# Editing a minibinder against a YqcC family protein

The target is a YqcC family protein from Cellvibrionaceae.

Target sequence: MNKQRAAIAVLLFKLETELRELQLWQNQPPSKEALASTQPFCLDTLELHQWLQFVFIKRISQLLDSGGALPNRCDITPYAEEYWPSSDSSFESLLSCLRQLDAAFVDNG

Starting binder: VSPLEAQWEIAQNPAAFEPFVRKMYRKIRRHRSRSSSRSRSSSSSSEEEEEDEEEEEALERMRERALQMLLFELEFLLLSL

Here is the predicted structure of the unmutated complex.
């Protein structure tokens, strides 16, 4: 596992931790119909934290576990910063984690 | 229509892309309204015009980034096999 993939794995674990601390991590998954949304980010059926837990983290973890290719970009932060404004300090750690994730996918090579 | 086909259409067709940006903005506004316990009783046309101008500024800010976010989601779908 190269340094980029290791950093992303650590950041995914941190993201789960942040969601749990904010009471945004849920045990019951969304319905199959909600997860089958054709809209980007499941905008019509999921809140952002549900998309992060059940789509983003799940999918990137699967790619890491399989040794599959990762996306060349991650652009969650613009949506997240509007969704959880930085004026509310309770979300600062979560937003910082997402900014680090966005930066981690950028290929410097 | 598959999620990949639907989202590709949004990415390449301005008539589909603009509603996507507006949906994203409206979702953000609904989320923030619930968090702030904001009253929703409004019938003033002057307040609606100010909100429209603020909405258009926010949409402009988001439009450039929304395309990049959509391209990320498309790559994500392609990698999902």
């Amino acid at each position: 596992m190269n340094k980029q993939r290791a950093a992303i794995a650590v950041l995914l674990f941190k993201l789960e931790t942040e969601l749990r601390e904010l009471q945004l991590w849920q045990n019951q998954p969304p319905s199959k119909e909600a997860l089958a949304s054709t809209q980007p980010f499941c905008l019509d059926t999921l809140e952002l934290h549900q998309w992060l837990q059940f789509v983003f983290i799940k999918r990137i973890s699967q790619l890491l576990d399989s040794g599959g290719a990762l996306p060349n970009r991650c652009d969650i932060t613009p949506y997240a910063e509007e969704y959880w404004p930085s004026s509310d300090s309770s979300f600062e750690s979560l937003l910082s984690c997402l900014r680090q994730l966005d930066a981690a996918f950028v290929d410097n090579g | 229509v598959s999620p990949l086909e639907a989202q590709w259409e949004i990415a390449q067709n301005p008539a589909a892309f603009e509603p996507f940006v507006r949906k994203m903005y409206r979702k953000i506004r609904r989320h923030r309204s619930r968090s702030s316990s904001r009253s929703r009783s409004s019938s003033s046309s002057s307040e609606e015009e100010e909100e429209d101008e603020e909405e258009e500024e926010a949409l402009e800010r988001m439009r450039e980034r929304a395309l990049q976010m959509l391209l990320f989601e498309l790559e994500f779908l392609l990698l999902s096999l």

All structures and binding outcomes here are computed predictions, not measurements.

## Step 1: S80P

Problem: The binder's S80, in its terminal loop, hydrogen-bonds through its backbone to target R59. What happens with S80P?

Solution: Predicted binding is unchanged, so the starting design remains the parent, the design that receives the next edits. P80 only grazes target L63, but binder F76 gains a backbone bond to R59, which may compensate.

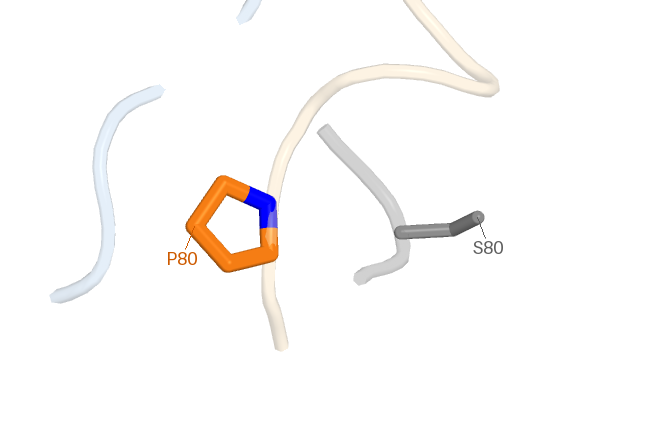
S80P, with the old binder overlaid on the new pose, old side chain gray and new orange; target residues, blue elsewhere, are too distant to draw. Here and below, any dashes link polar atoms that lie close in one sampled model; some don't hold up in repeat predictions, and the text doesn't count them.

## Step 2: I28A

Problem: I28, on binder helix 2, rests against target Y79, E82 and Y83. How does the smaller I28A fare?

Solution: The modelled interface holds steady, and the parent stays. A28 loses Y79, but binder M62 picks it up, suggesting that neighbours can cover for a small side chain here.

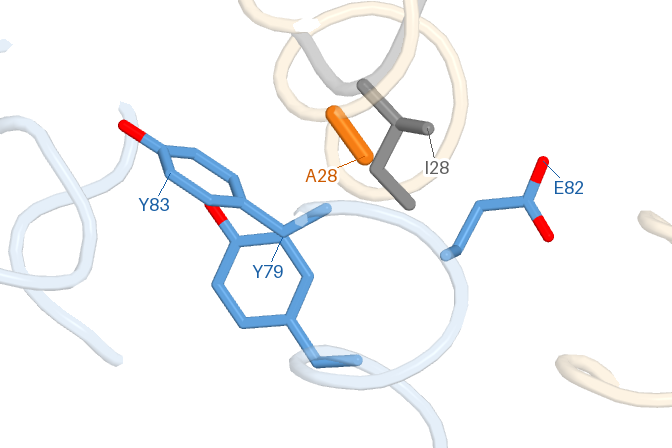
I28A with target Y79, E82 and Y83.

## Step 3: R65Y and L71D

Problem: On binder helix 3, R65 forms a salt bridge with target D75 and touches P78, while L71 has no steady partner. What do R65Y and L71D do?

Solution: They leave predicted binding unchanged and are set aside. Y65 lies against target P78 and E82, and D71 pairs with target R73. One salt bridge may simply replace another.

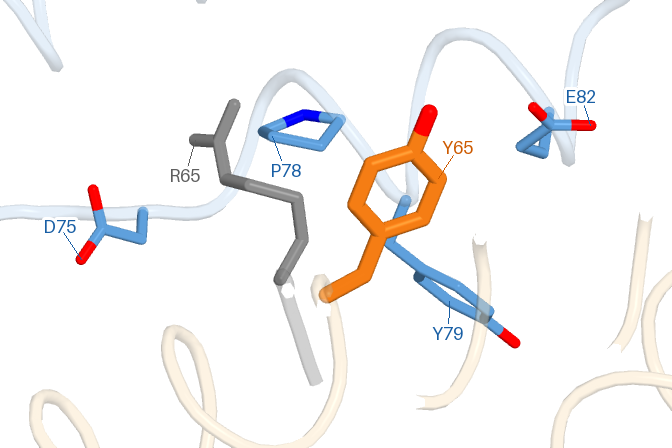
R65Y with target D75, P78, Y79 and E82.

## Step 4: I10A, F20D, H31F and M69A

Problem: Binder I10 and F20 touch target P40, and F20 also meets L43. Binder H31 bonds to target Y83's backbone, and M69 contacts target F41, D75, P78 and Y79. What follows from I10A, F20D, H31F and M69A?

Solution: Predicted binding is weaker, and the edits are dropped. The binder has no reliable placement, so new contacts cannot be read. Stripping nonpolar surface and putting a charge near P40 plausibly hurt, though no edit is isolated.

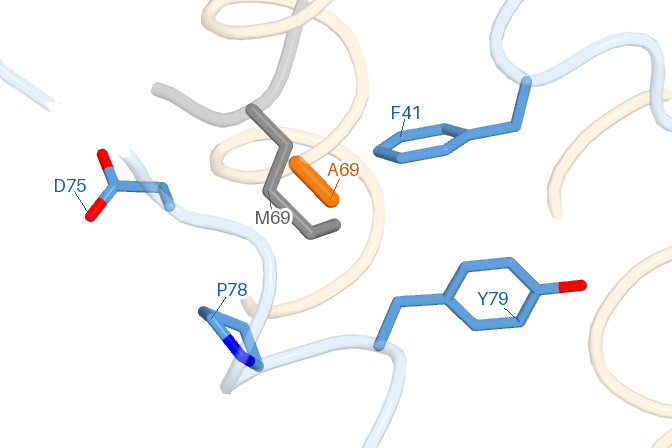
M69A with target F41, D75, P78 and Y79.

## Step 5: R34M, F76H, S80A and L81F

Problem: Binder R34 pairs with target E47, and F76 sits against target W51, V55, F56, R59 and I60. Binder S80 bonds to R59, which L81 brushes. How do R34M, F76H, S80A and L81F fare?

Solution: Predicted binding is about the same, so the parent stands. M34 and F81 lack steady partners, and A80 touches R59. H76 retains F56 and R59, adds target P71 and C74, and bonds to target R73's backbone. New salt bridges from binder R65 and E73 may offset the losses.

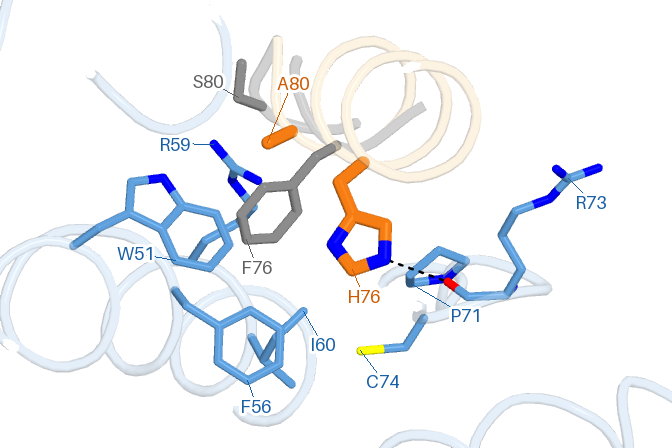
F76H and S80A with target W51, F56, R59, I60, P71, R73 and C74.

## Step 6: L79V

Problem: Near the end of helix 3, binder L79 touches target L63, L70 and P71 and makes a backbone bond to R59. Does L79V matter?

Solution: It is expected neither to help nor to hurt, and is not kept. V79 reaches only P71, so leucine's longer reach appears dispensable.

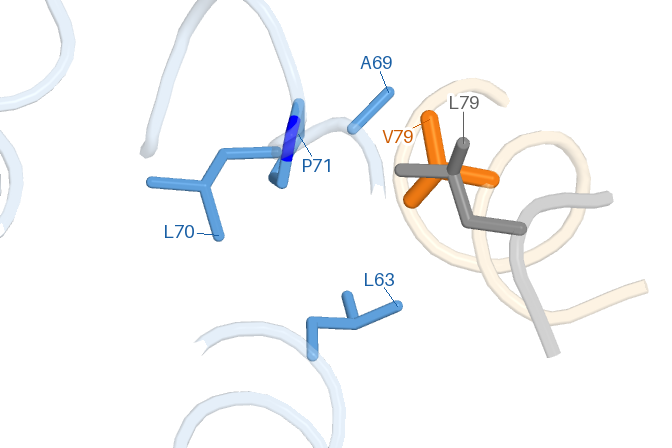
L79V with target L63, A69, L70 and P71.

## Step 7: I28V and Q68D

Problem: Binder I28 lies against target Y79, E82 and Y83, and Q68 hydrogen-bonds to target R73. What comes of I28V with Q68D?

Solution: Predicted binding is improved, and this design becomes the parent. V28 keeps the same partners, while D68 gives up the bond and just brushes target D75. These contacts do not explain the gain, and neither edit can claim it alone.

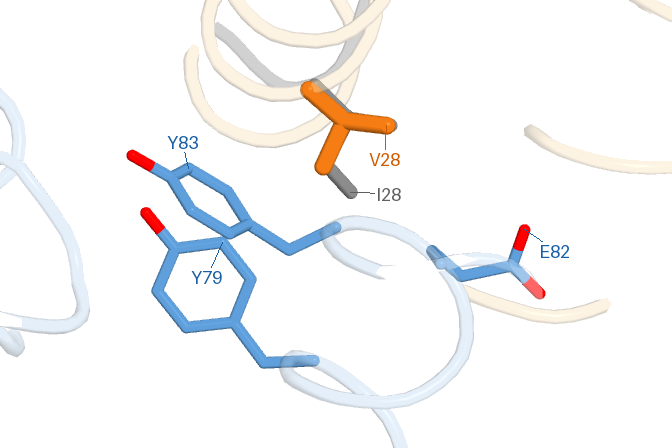
I28V with target Y79, E82 and Y83.

## Step 8: E75D

Problem: Binder E75 touches target P71 and N72, bonding to both the backbone and side chain of N72. What does the shorter E75D do?

Solution: Predicted binding is unchanged, and the parent stays. The aspartate keeps P71 and the backbone bond, suggesting that the bond to N72's side chain adds little.

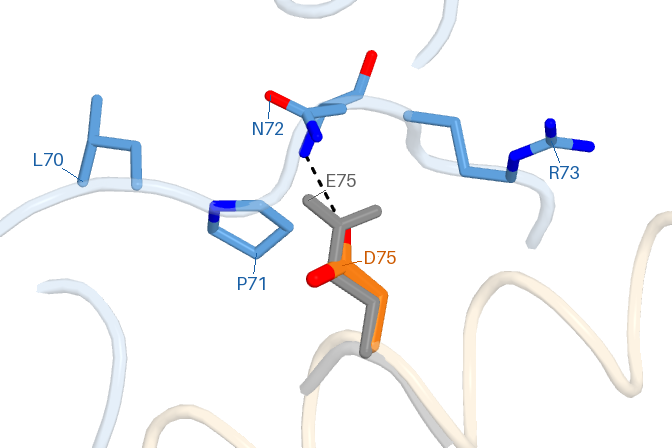
E75D with target L70, P71, N72 and R73.

## Step 9: P3F, K27W, V28H and F76E

Problem: Binder P3 touches target T38, and K27 bonds to the backbone of target L43 and L46 while pairing with E47. Binder V28 meets target Y79, E82 and Y83, and F76 occupies the patch around target F56. What happens with P3F, K27W, V28H and F76E?

Solution: Predicted binding is much weaker, and the set is discarded. No trustworthy arrangement of the complex emerges. A glutamate facing a largely nonpolar patch is one suspect and a bulky tryptophan replacing the lysine another, but their effects cannot be separated.

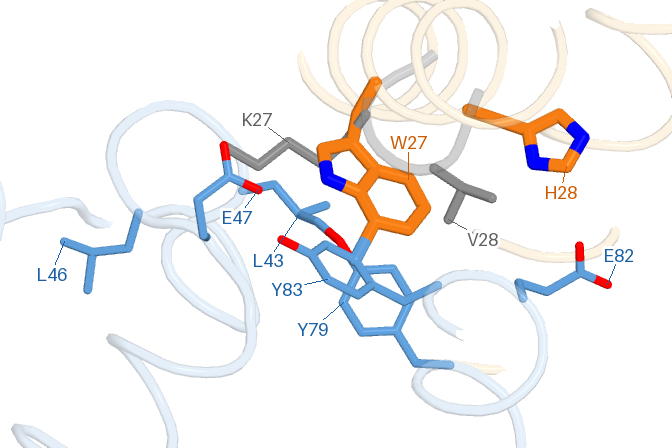
K27W and V28H with target L43, L46, E47, Y79, E82 and Y83.

## Step 10: R65K and E75Q

Problem: Binder R65 pairs with target D75 and touches P78, while binder E75 engages target P71 and N72. How do R65K and E75Q fare?

Solution: The modelled interface is no better or worse, so the parent remains. K65 keeps only P78, and Q75 preserves the bonds to N72. Neither R65's salt bridge nor E75's charge seems essential.

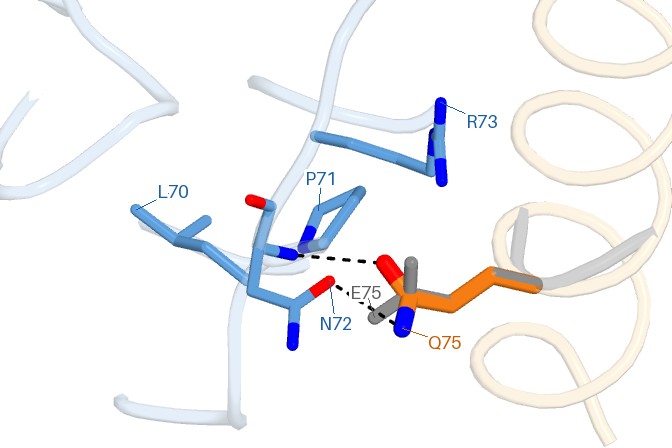
E75Q with target L70, P71, N72 and R73.

## Step 11: F20I

Problem: F20, on binder helix 2, covers target P40 and L43. What is the effect of F20I?

Solution: The edit is expected to hurt and is dropped. I20 touches target Q39 and P40 but misses L43, and binder K27 and R34 lose their salt bridges to target E47. The broad ring probably helps seat this helix against the target loop.

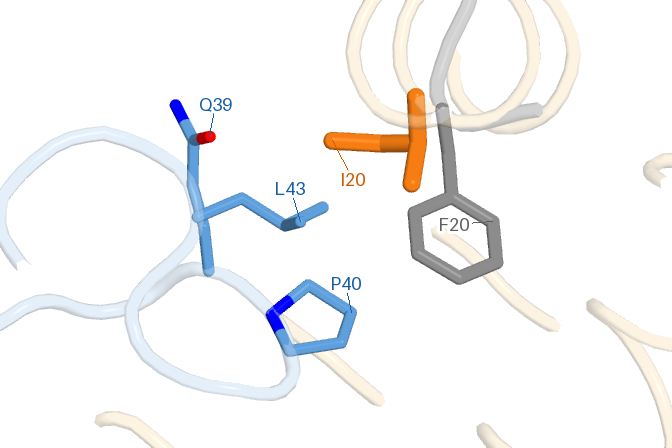
F20I with target Q39, P40 and L43.

## Step 12: R61G

Problem: R61, on binder helix 3, forms a salt bridge with target E82. What does R61G do?

Solution: The modelled interface deteriorates, so R61 stays. G61 has no steady partner, and binder R65 also loses its bridge to target D75. The lost charge pairing may be responsible, as may glycine's tendency to loosen a helix.

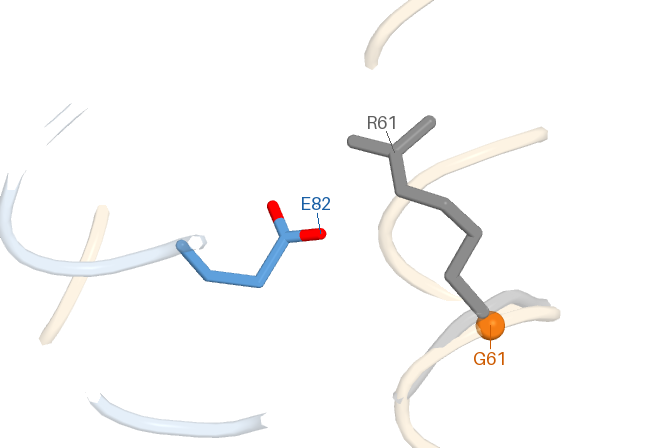
R61G with target E82.

## Step 13: E73Q

Problem: E73, on binder helix 3, touches target P40 and bonds to the backbone of F41. What happens when E73Q removes its charge?

Solution: Predicted binding is much stronger, giving a new parent. Q73 keeps both interactions and also settles against F41, while binder L79 and S80 gain bonds to target R59. A neutral amide is probably easier to bury beside these nonpolar rings than a carboxylate, which is costly to strip of water.

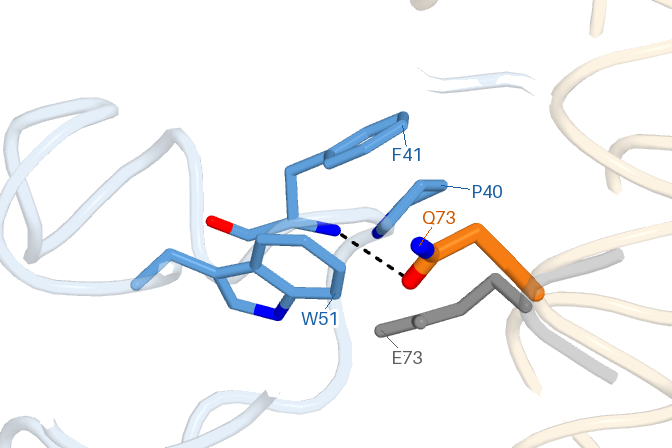
E73Q with target P40, F41 and W51.

## Step 14: Q7T, M24L, M62L and L79A

Problem: Binder Q7 bonds to the backbone of target T38 and Q39, M24 touches target L43 and Y79, and M62 meets target E82. Binder L79 contacts target R59, L70 and P71. What follows from Q7T, M24L, M62L and L79A?

Solution: The modelled interface improves, and all the edits pass into the new parent. T7 only skims T38 and P40, L24 keeps Y79, L62 keeps E82, and A79 keeps P71. The edited residues lose contacts overall, so the gain may come from a reseating that brings binder A6, K27 and E75 against target T38, Y79 and R73, respectively. No single edit can be credited.

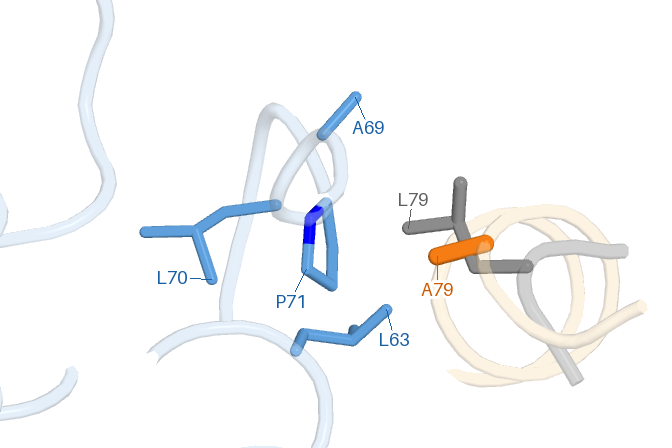
L79A with target L63, A69, L70 and P71.

## Step 15: K27S and A58I

Problem: Binder K27 bonds to the backbone of target L43 and L46, pairs with E47 and touches Y79. Binder A58 grazes target E82. How do K27S and A58I fare?

Solution: Predicted binding is unchanged, and neither edit is kept. S27 hydrogen-bonds to Y79 and I58 rests against E82, perhaps making up for the lysine's lost interactions.

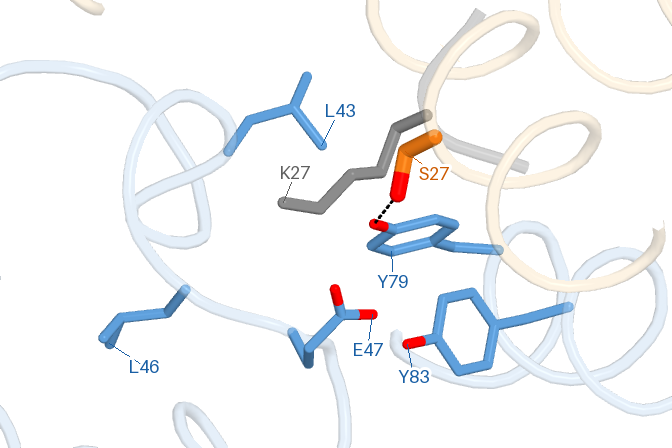
K27S with target L43, L46, E47, Y79 and Y83.

## Step 16: E53P and M69L

Problem: On binder helix 3, E53 has no steady partner, while M69 contacts target F41, D75, P78 and Y79. What do E53P and M69L do?

Solution: Predicted binding stays level, and the parent stands. P53 also lacks a partner, and L69 retains all of methionine's partners except D75. A similarly sized nonpolar side chain apparently serves here.

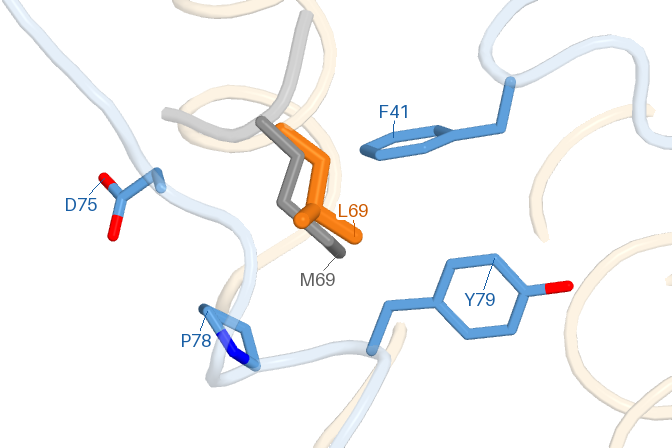
M69L with target F41, D75, P78 and Y79.

## Step 17: V28L, R34Y, L70Y and L71W

Problem: Binder V28 meets target Y79, E82 and Y83, and R34 pairs with target E47. Binder L70 and L71 touch target P40 and R73, respectively. What comes of V28L, R34Y, L70Y and L71W?

Solution: Predicted binding is sharply reduced, and the edits are dropped. L28 loses Y83, Y34 has no steady partner, Y70 keeps P40, and W71 hardly reaches R73. Binder I10 also leaves P40, and K27 loses its bridge to E47. Together, the bulkier residues may push the helices out of position.

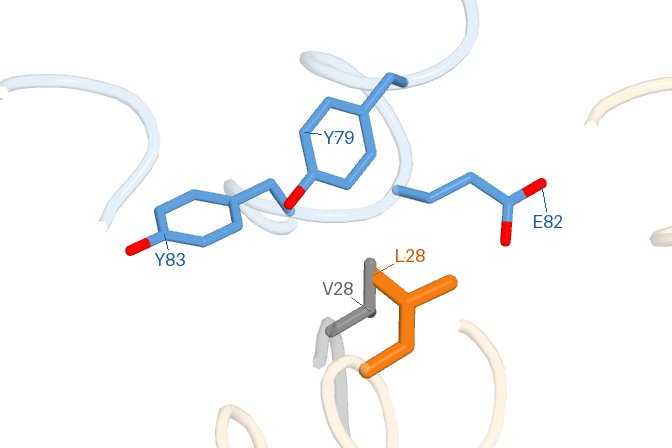
V28L with target Y79, E82 and Y83.

## Step 18: M69F, F72A, E75Q and A79V

Problem: Binder M69 contacts target F41, D75, P78 and Y79, while F72 nestles among target F41, W51, F56 and R73 through I76. Binder E75 engages target N72 and R73, and A79 touches target P71. What happens with M69F, F72A, E75Q and A79V?

Solution: The modelled interface deteriorates greatly, so the parent remains. A72 loses the aromatic partners and I76, while F69 shifts to W51, I76 and Y79. Q75 bonds to the backbone of N72 and R73, and V79 makes only glancing contact. Glutamine at 75 and valine at 79 are tolerated in earlier steps, so the likelier cause is the vacated aromatic pocket, the bulkier residue at 69, or both.

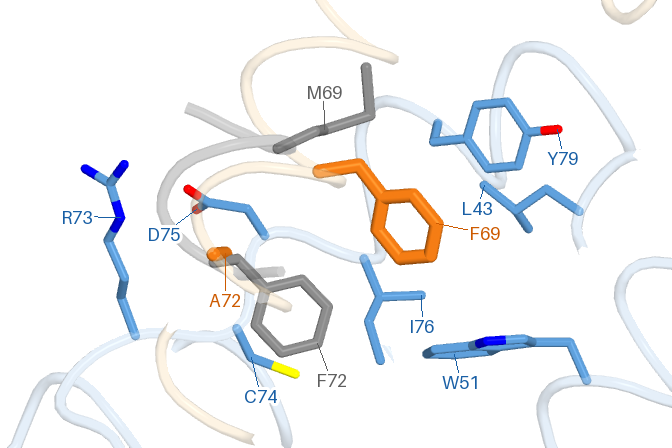
F72A and M69F with target L43, W51, R73, C74, D75, I76 and Y79.

## Step 19: R26L and A58I

Problem: R26, on binder helix 2, has no steady partner, and binder A58 grazes target E82. How do R26L and A58I fare?

Solution: Predicted binding is unchanged, and the parent stays. L26 finds no partner either, and I58 again rests against E82. That extra contact seems to add little.

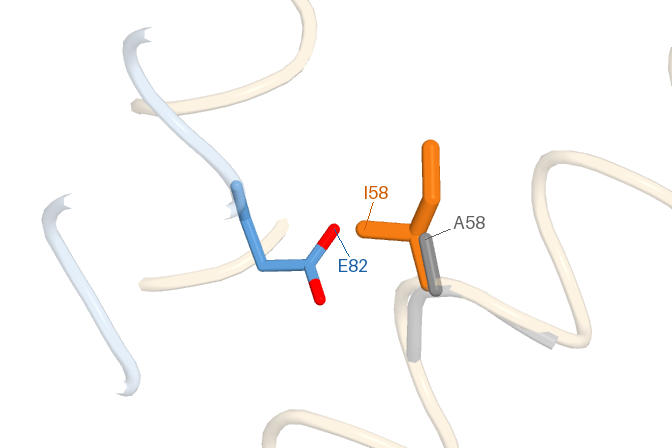
A58I with target E82.

## The final design

The best design comes from step 14 and carries Q7T, M24L, I28V, M62L, Q68D, E73Q and L79A. Its predicted binding is much stronger than that of the starting design, and its interface is modelled with confidence.

Final binder: VSPLEATWEIAQNPAAFEPFVRKLYRKVRRHRSRSSSRSRSSSSSSEEEEEDEEEEEALERLRERALDMLLFQLEFLLASL

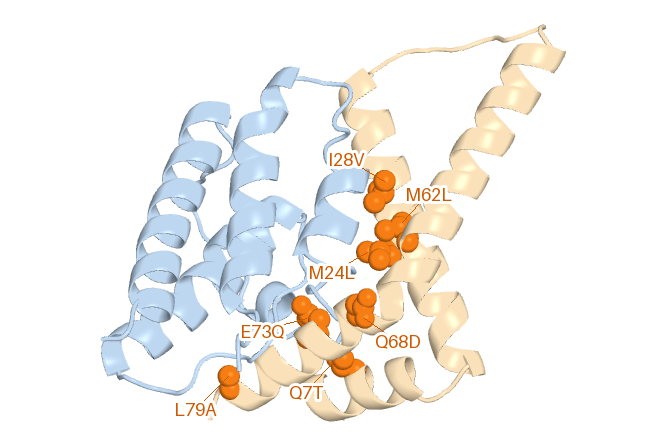
The final complex, with the target pale blue, the binder pale orange and side chains that differ from the start as orange spheres.

## What this target wants

The predictions favor a nonpolar core on binder helix 3: phenylalanine at 72 among target F41, W51 and F56, with methionine or leucine at 69 against target P78 and Y79. Binder F76 extends this core, although histidine is tolerated there alongside other edits.

At the target loop containing P40, F41 and L43, they favor a neutral glutamine at binder position 73, the clearest single gain, and phenylalanine over isoleucine at 20. Binder R61 is worth keeping opposite target E82, and valine suits binder position 28 beside target Y79 and Y83. Binder positions 27, 65, 75, 79 and 80 accept some substitutions with little predicted cost.

The predictions argue against a negative charge at binder position 73 and glycine at 61. Because the evidence comes from grouped edits, they argue more tentatively against alanine at 69 or 72, acidic residues at 20 or 76, and added bulk at 27, 28, 70 and 71.